# Nanobody variants against the transcriptional regulator MntR

The target is the transcriptional regulator MntR from Brachyspira.

Target sequence: MTPILENYLETIYNLEVEKKFKEAIRITDIADLVGRSKASVNTAIKTLSKLGHIKHEHYGDIELTDSGRAIGKDIAERHAIFYYFLTKVLNIDEKIADEEACLIEHAMSRDTVHKFKEFLCDYCKKENILNKQN

Starting nanobody, numbered sequentially along the chain: QVQLVESGGGMVQPGGSLRLSCAASGFEFENNALSWVRRAPGKGPEWVSTIINLLDVTSYADSVKGRFTISRDNAKNTLYLQMNSLKPEDTALYYCARRRPRRGRRGKEHWGQGTQVTVSS

A model of the two together, with the target as the first chain:
Amino acid sequence: MTPILENYLETIYNLEVEKKFKEAIRITDIADLVGRSKASVNTAIKTLSKLGHIKHEHYGDIELTDSGRAIGKDIAERHAIFYYFLTKVLNIDEKIADEEACLIEHAMSRDTVHKFKEFLCDYCKKENILNKQN
Amino acid sequence: QVQLVESGGGMVQPGGSLRLSCAASGFEFENNALSWVRRAPGKGPEWVSTIINLLDVTSYADSVKGRFTISRDNAKNTLYLQMNSLKPEDTALYYCARRRPRRGRRGKEHWGQGTQVTVSS
């Protein structure tokens, strides 16, 4: 799994949640969000289908498998963890924090991210971080 | 489609209590900062309280500190505001709001329709 493919799974997961699992997800929906051509998106979807993370019928709708959804959900959570660390603890500009969270979220094992989240929770409570920001 | 639906408002005497609820859907509830904001008649919005859900970290405006408690139930995708020792100046339309972590060009706030709280003798 590459960071680019993980970003696709995250994007599709967020679309599923936004649509409350009730509406079809289309190549064009994904292309608009990731800022890539339909051809590039189609290639990524084929790769993710071969890996067992997407169900994609010929000319059909895109649906995550249980494994694809687990990856997408995990990356979405990691983005939020690092985004809040960068913006609320390190006071990094939101645009820069988003860009750098996108890079970091792929780098750590699940166990390492879990330990980081626990540290971050404790640190923010102890230091009263939200009140310092405002 | 993001939806935030507030409830639990009503009329109450000074010193009374109310519990507001905000049912949320259309976004990953745990990955968001969630807030209560209020509008008194003829006034602009006033921030009341925020929780960063993932971190379980809360903050409050000085005017409500010690009287109001923000909380959530992640299993129900529901945000709460427990309001105790209510005062006439707490009279307002109360909104829940969510702010997603920024993701490219999609860092957008969403607001509910509000629930009215009226504190009067």

All structures and effects on binding described here are computed predictions, with no laboratory measurement behind them.

## The CDR1 edge and the CDR2 and CDR3 contacts

The first variant substitutes E to T at position 28 in CDR1, where the glutamate hydrogen-bonds to target Y13. Predicted affinity is essentially unchanged, so the starting design remains the parent. The threonine rests against target Y13 and V17, and this packing may make up for the lost bond.

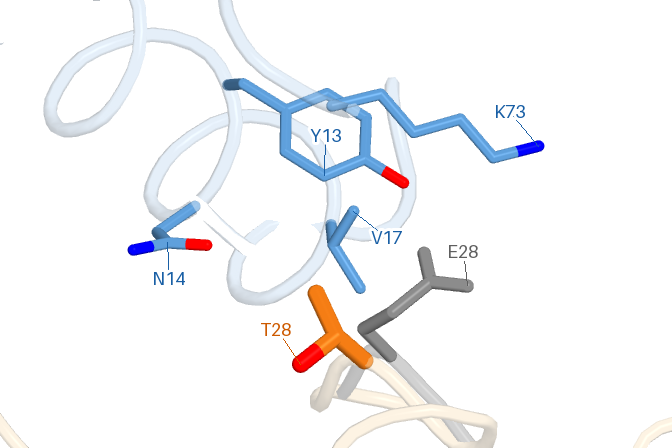
E to T at position 28 beside target Y13, N14, V17 and K73, with the old side chain gray, the new one orange and target residues blue. Throughout, dashed lines are the polar contacts of just the one model drawn; only those that persist from model to model count as bonds in the text.

The next variant combines L to D at position 55 in CDR2 with R to H at position 103 in CDR3. The leucine packs against target L120 and C121, while the arginine hydrogen-bonds to target N7 and H79 and forms salt bridges with E10 and E105. Predicted affinity decreases sharply, and the binder cannot be placed reliably. A charge on a nonpolar patch and a shorter, mostly neutral side chain at an acidic site are both plausible causes.

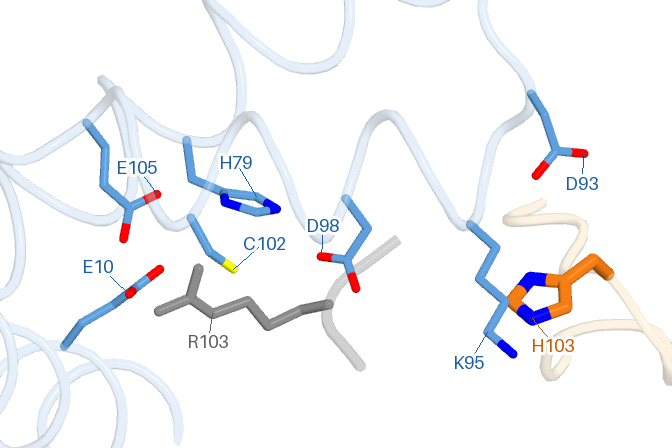
R to H at position 103, overlaid on the parent's pose, near target E10, H79, C102 and E105.

G to Y at position 26 in CDR1 comes with D to L at position 56 in CDR2. The glycine only grazes target V17, E18 and K20, and the aspartate forms a salt bridge with target K125. The pair is predicted to impair binding. The resulting pose is uncertain, but leucine cannot keep the salt bridge, and tyrosine may be too bulky for the glycine's place.

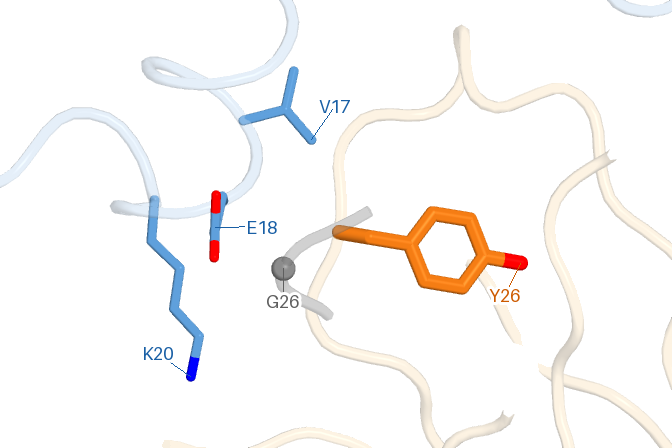
G to Y at position 26, overlaid on the parent's pose, beside target V17, E18 and K20.

## Around the target helix bearing A80, Y84 and K88

A to E at position 33 alters a CDR1 residue that lies against target Y84 and hydrogen-bonds to it through the backbone. Predicted affinity increases greatly, and this variant becomes the parent. The glutamate keeps those contacts and adds a salt bridge to target K88, the likely source of the gain. Nearby, binder N31 gains a backbone hydrogen bond to target Y84, and some CDR3 contacts rearrange.

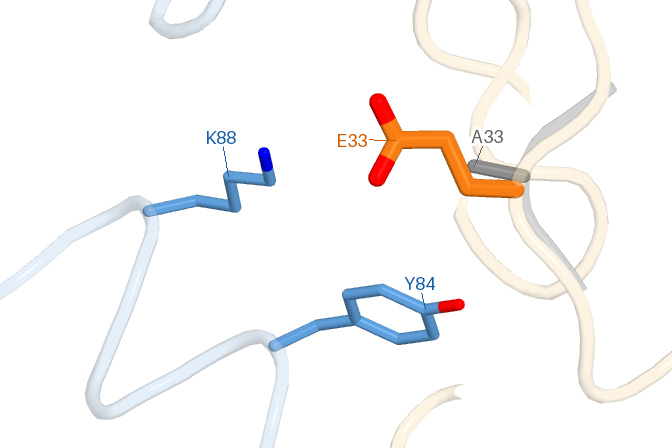
A to E at position 33, with target Y84 and K88.

L to I at position 55 is paired with P to S at position 101 in CDR3. The leucine sits on target L120 and C121; the proline packs against target A80, Y83 and Y84 and makes a backbone hydrogen bond to H79. This variant ranks far lower than the parent. Isoleucine retains the leucine's partners and adds target C124, whereas serine makes no lasting contact. That points to the loss of proline, although the substitutions are not tested separately.

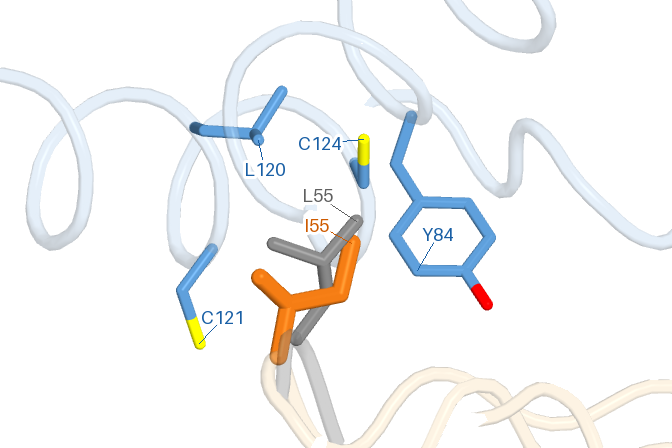
L to I at position 55, with target Y84, L120, C121 and C124.

Another variant carries N to L at position 31 in CDR1 and K to E at position 108 in CDR3. The asparagine touches target A80 and bonds to Y84 through its backbone, while the lysine has no stable partner on the target. Predicted affinity is higher, and both substitutions are carried forward. The leucine keeps the backbone bond and spreads across target A76, E77 and A80. The new glutamate lies near the like charge of target E94, so the broader packing seems the likelier benefit, though neither change is isolated.

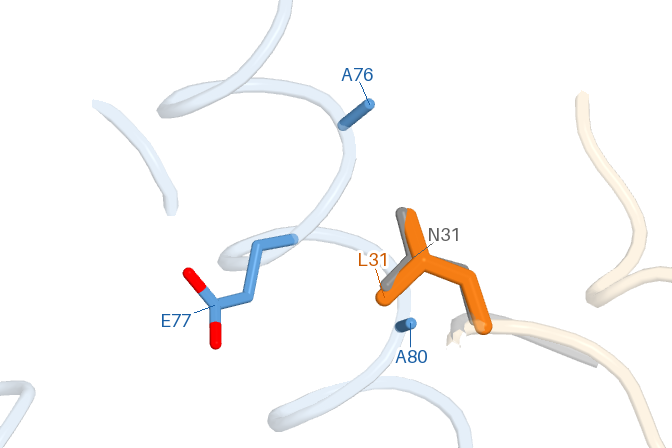
N to L at position 31, with target A76, E77 and A80.

N to F at position 32 replaces a CDR1 residue in only marginal contact with target Y84. The substitution is predicted to impair binding severely. Phenylalanine makes just as little contact, and although binder R102 loses its packing against target E94 and K95, the contacts do not clearly explain so large a drop. The ring may disturb the loop between binder L31 and E33.

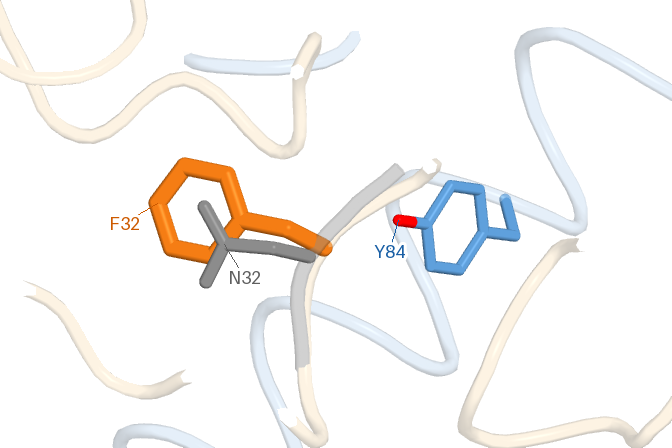
N to F at position 32, beside target Y84.

E to S at position 33 is tried with P to L at position 101. In the parent, the glutamate pairs with target K88 and the proline covers target A80, Y83 and Y84. Predicted affinity is much lower. Serine keeps the backbone bond to target Y84 but loses the salt bridge, and leucine lies against target Y83, E94 and D98 instead of the proline's site. Either the missing charge or the displaced packing could be responsible.

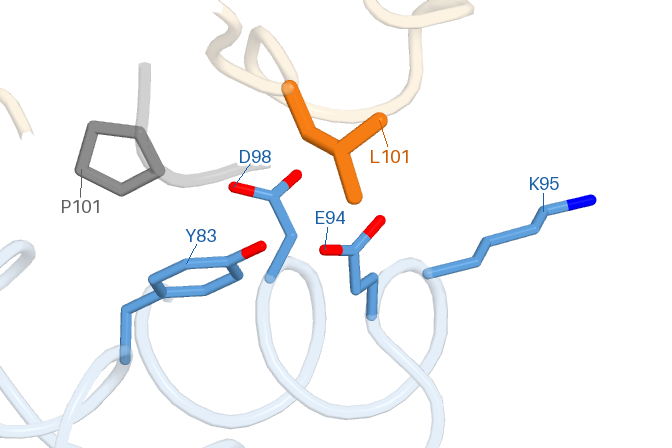
P to L at position 101, with the parent overlaid on the new pose, near target Y83, E94, K95 and D98.

E to A at position 33, made alone, returns the partner of target K88 to its starting identity. Predicted affinity decreases steeply. The backbone bond to target Y84 survives while the salt bridge disappears, which supports the inference that the charge pair is what makes glutamate valuable here.

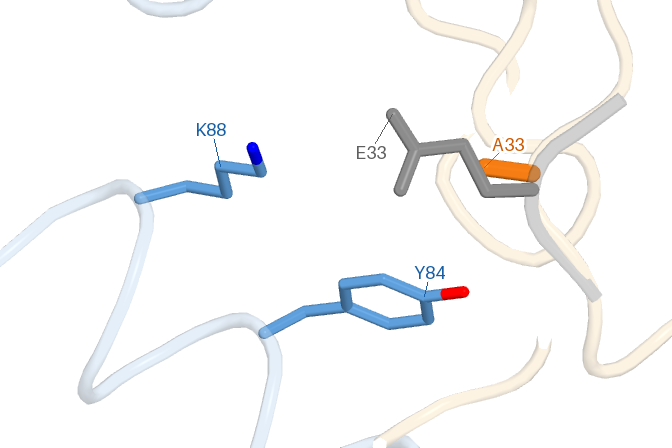
E to A at position 33, with target Y84 and K88.

## CDR3 near Y83 and CDR2 near L120

In CDR3, R to S at position 100 accompanies R to A at position 106. Binder R100 has no persistent target contact, and R106 leans on target L33. Together they are predicted to improve binding, and the variant becomes the parent. The alanine settles against target Y83 and D98, the serine just brushes Y83, and binder R102 shifts toward target N14 and E18. Removing long, charged side chains from this arginine-rich loop may let it seat better, but the credit cannot be divided.

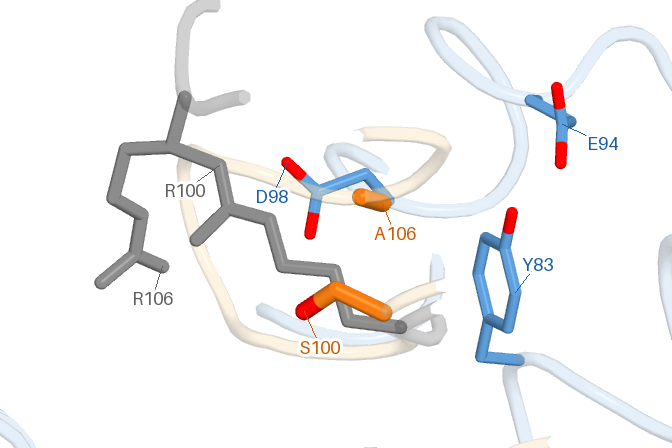
R to A at position 106 and R to S at position 100, with the parent overlaid on the new pose, near target Y83, E94 and D98.

L to H at position 55 changes only the residue lying on target L120 and C121. The variant ranks lower. Histidine reaches the same partners, so the contacts alone give no explanation; its polar ring probably suits this nonpolar patch less well than leucine does.

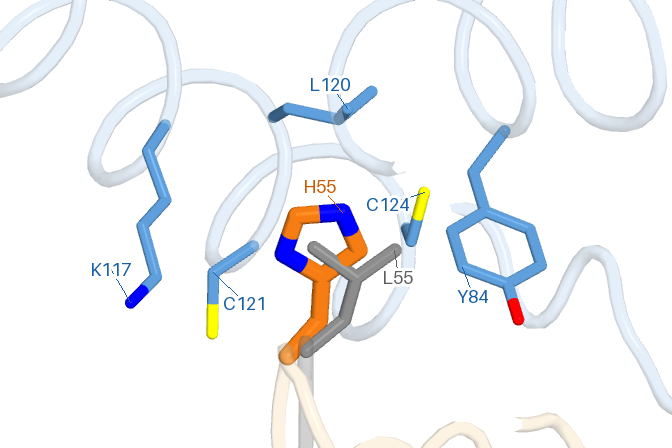
L to H at position 55, among target Y84, K117, L120, C121 and C124.

R to G at position 99 in CDR3 is combined with P to V at position 101. The arginine forms a salt bridge with target E94, and the proline rests on target A80, Y83 and Y84 with a backbone bond to H79. Predicted affinity is far lower. Neither replacement holds a steady contact, and binder R105 loses its salt bridge to target E18. Adding glycine and removing proline may both loosen the loop, beyond the direct contacts lost.

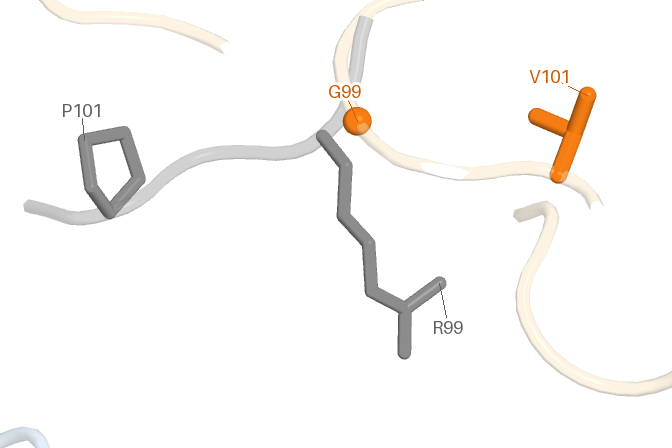
P to V at position 101 and R to G at position 99, with the parent overlaid on the new pose and no target residue close enough to draw.

## Around target Y84 and N14

N to Q at position 32 lengthens the side chain of a residue that only skims target Y84. Predicted affinity stays about level, and the parent is retained. Glutamine is equally peripheral, and binder E28 loses its packing on target Y13 at no evident cost. Set beside the phenylalanine result, this suggests that the position tolerates a flexible amide better than a bulky ring.

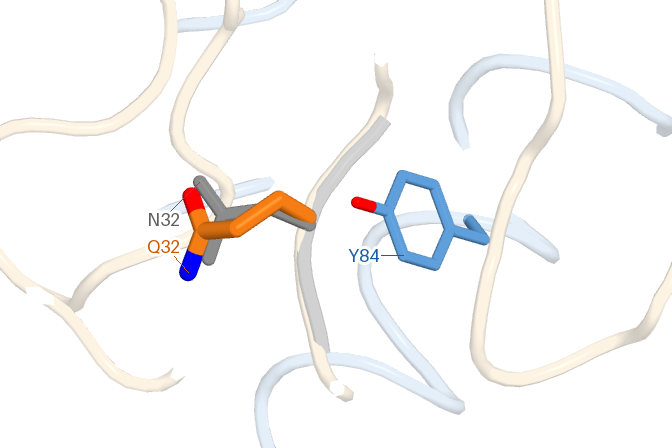
N to Q at position 32, beside target Y84.

E to Q at position 28 comes with I to W at position 52 in CDR2. The glutamate bonds to and packs against target Y13, and the isoleucine fits among target Y84, K88 and L130. Predicted affinity decreases. Glutamine contacts target Y13 and V17 and hydrogen-bonds to N14, while tryptophan keeps target K88 and L130 but trades Y84 for C124. Since position 28 accepts threonine in an earlier parent, the large tryptophan is the more likely cause, though this is unproven.

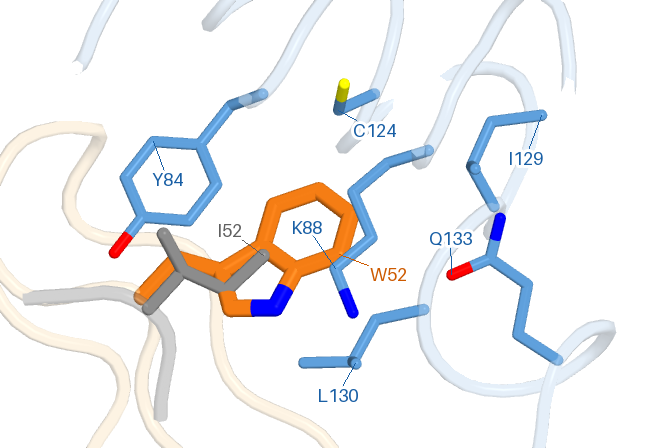
I to W at position 52, with surrounding target residues including Y84, K88, C124 and L130.

R to Y at position 102 is paired with A to R at position 106, both in CDR3. Binder R102 lies along target N14 and forms a salt bridge with E18, while the alanine touches target Y83 and D98. The variant ranks much lower. Tyrosine keeps the contact with target N14 without the salt bridge, and the new arginine stretches across target Y83, E94, K95 and D98. The lost charge pair, crowding at position 106, or both may outweigh that wider contact.

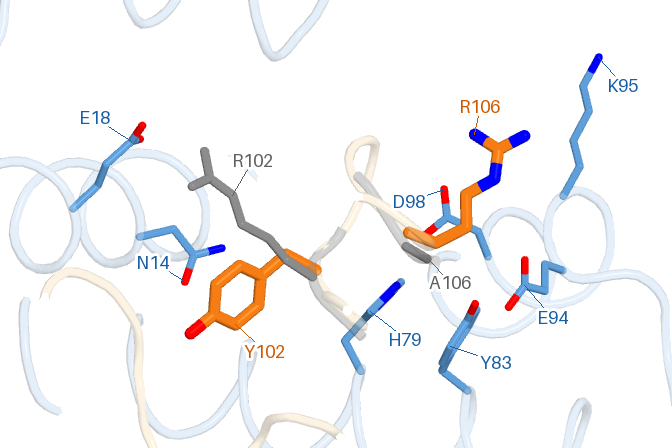
A to R at position 106 and R to Y at position 102, with target residues including N14, E18, Y83, E94 and D98.

## The whole interface

The best design ranks far higher than the start and has a confidently predicted interface. It carries N to L at position 31, A to E at position 33, R to S at position 100, R to A at position 106 and K to E at position 108.

Final nanobody: QVQLVESGGGMVQPGGSLRLSCAASGFEFELNELSWVRRAPGKGPEWVSTIINLLDVTSYADSVKGRFTISRDNAKNTLYLQMNSLKPEDTALYYCARRSPRRGRAGEEHWGQGTQVTVSS

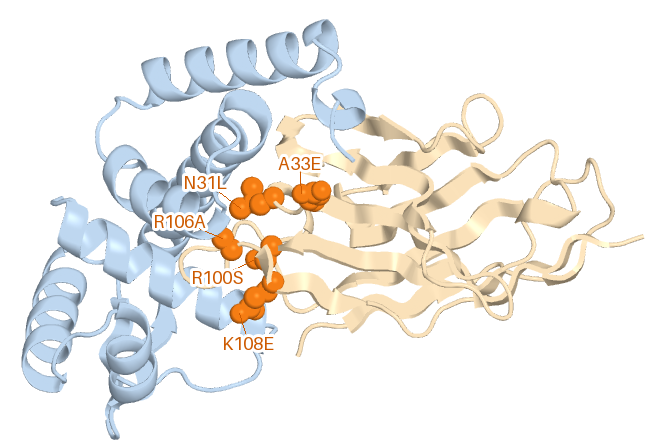
The final complex, with the target pale blue, the binder pale orange and side chains that differ from the start as orange spheres.

The predictions favor a binder that covers the target helix around A80, Y83 and Y84 with nonpolar side chains and pairs with the charges beside it. The clearest preference is for glutamate at position 33, opposite target K88. Leucine at position 55, on target L120 and C121, also has support from a single substitution.

Paired substitutions give less direct support for binder L31, I52 and P101 as packing residues, and for small side chains at positions 100 and 106. They also favor keeping binder D56 opposite target K125, and arginines at positions 99, 102 and 103 opposite target E94, E18 and E10, respectively. There is some latitude at position 28, which accepts threonine, and at position 32, which accepts glutamine.

The predictions disfavor removing those charge pairs, replacing the proline at position 101, making position 55 polar, or placing a large aromatic ring at position 32 and possibly at positions 26 and 52.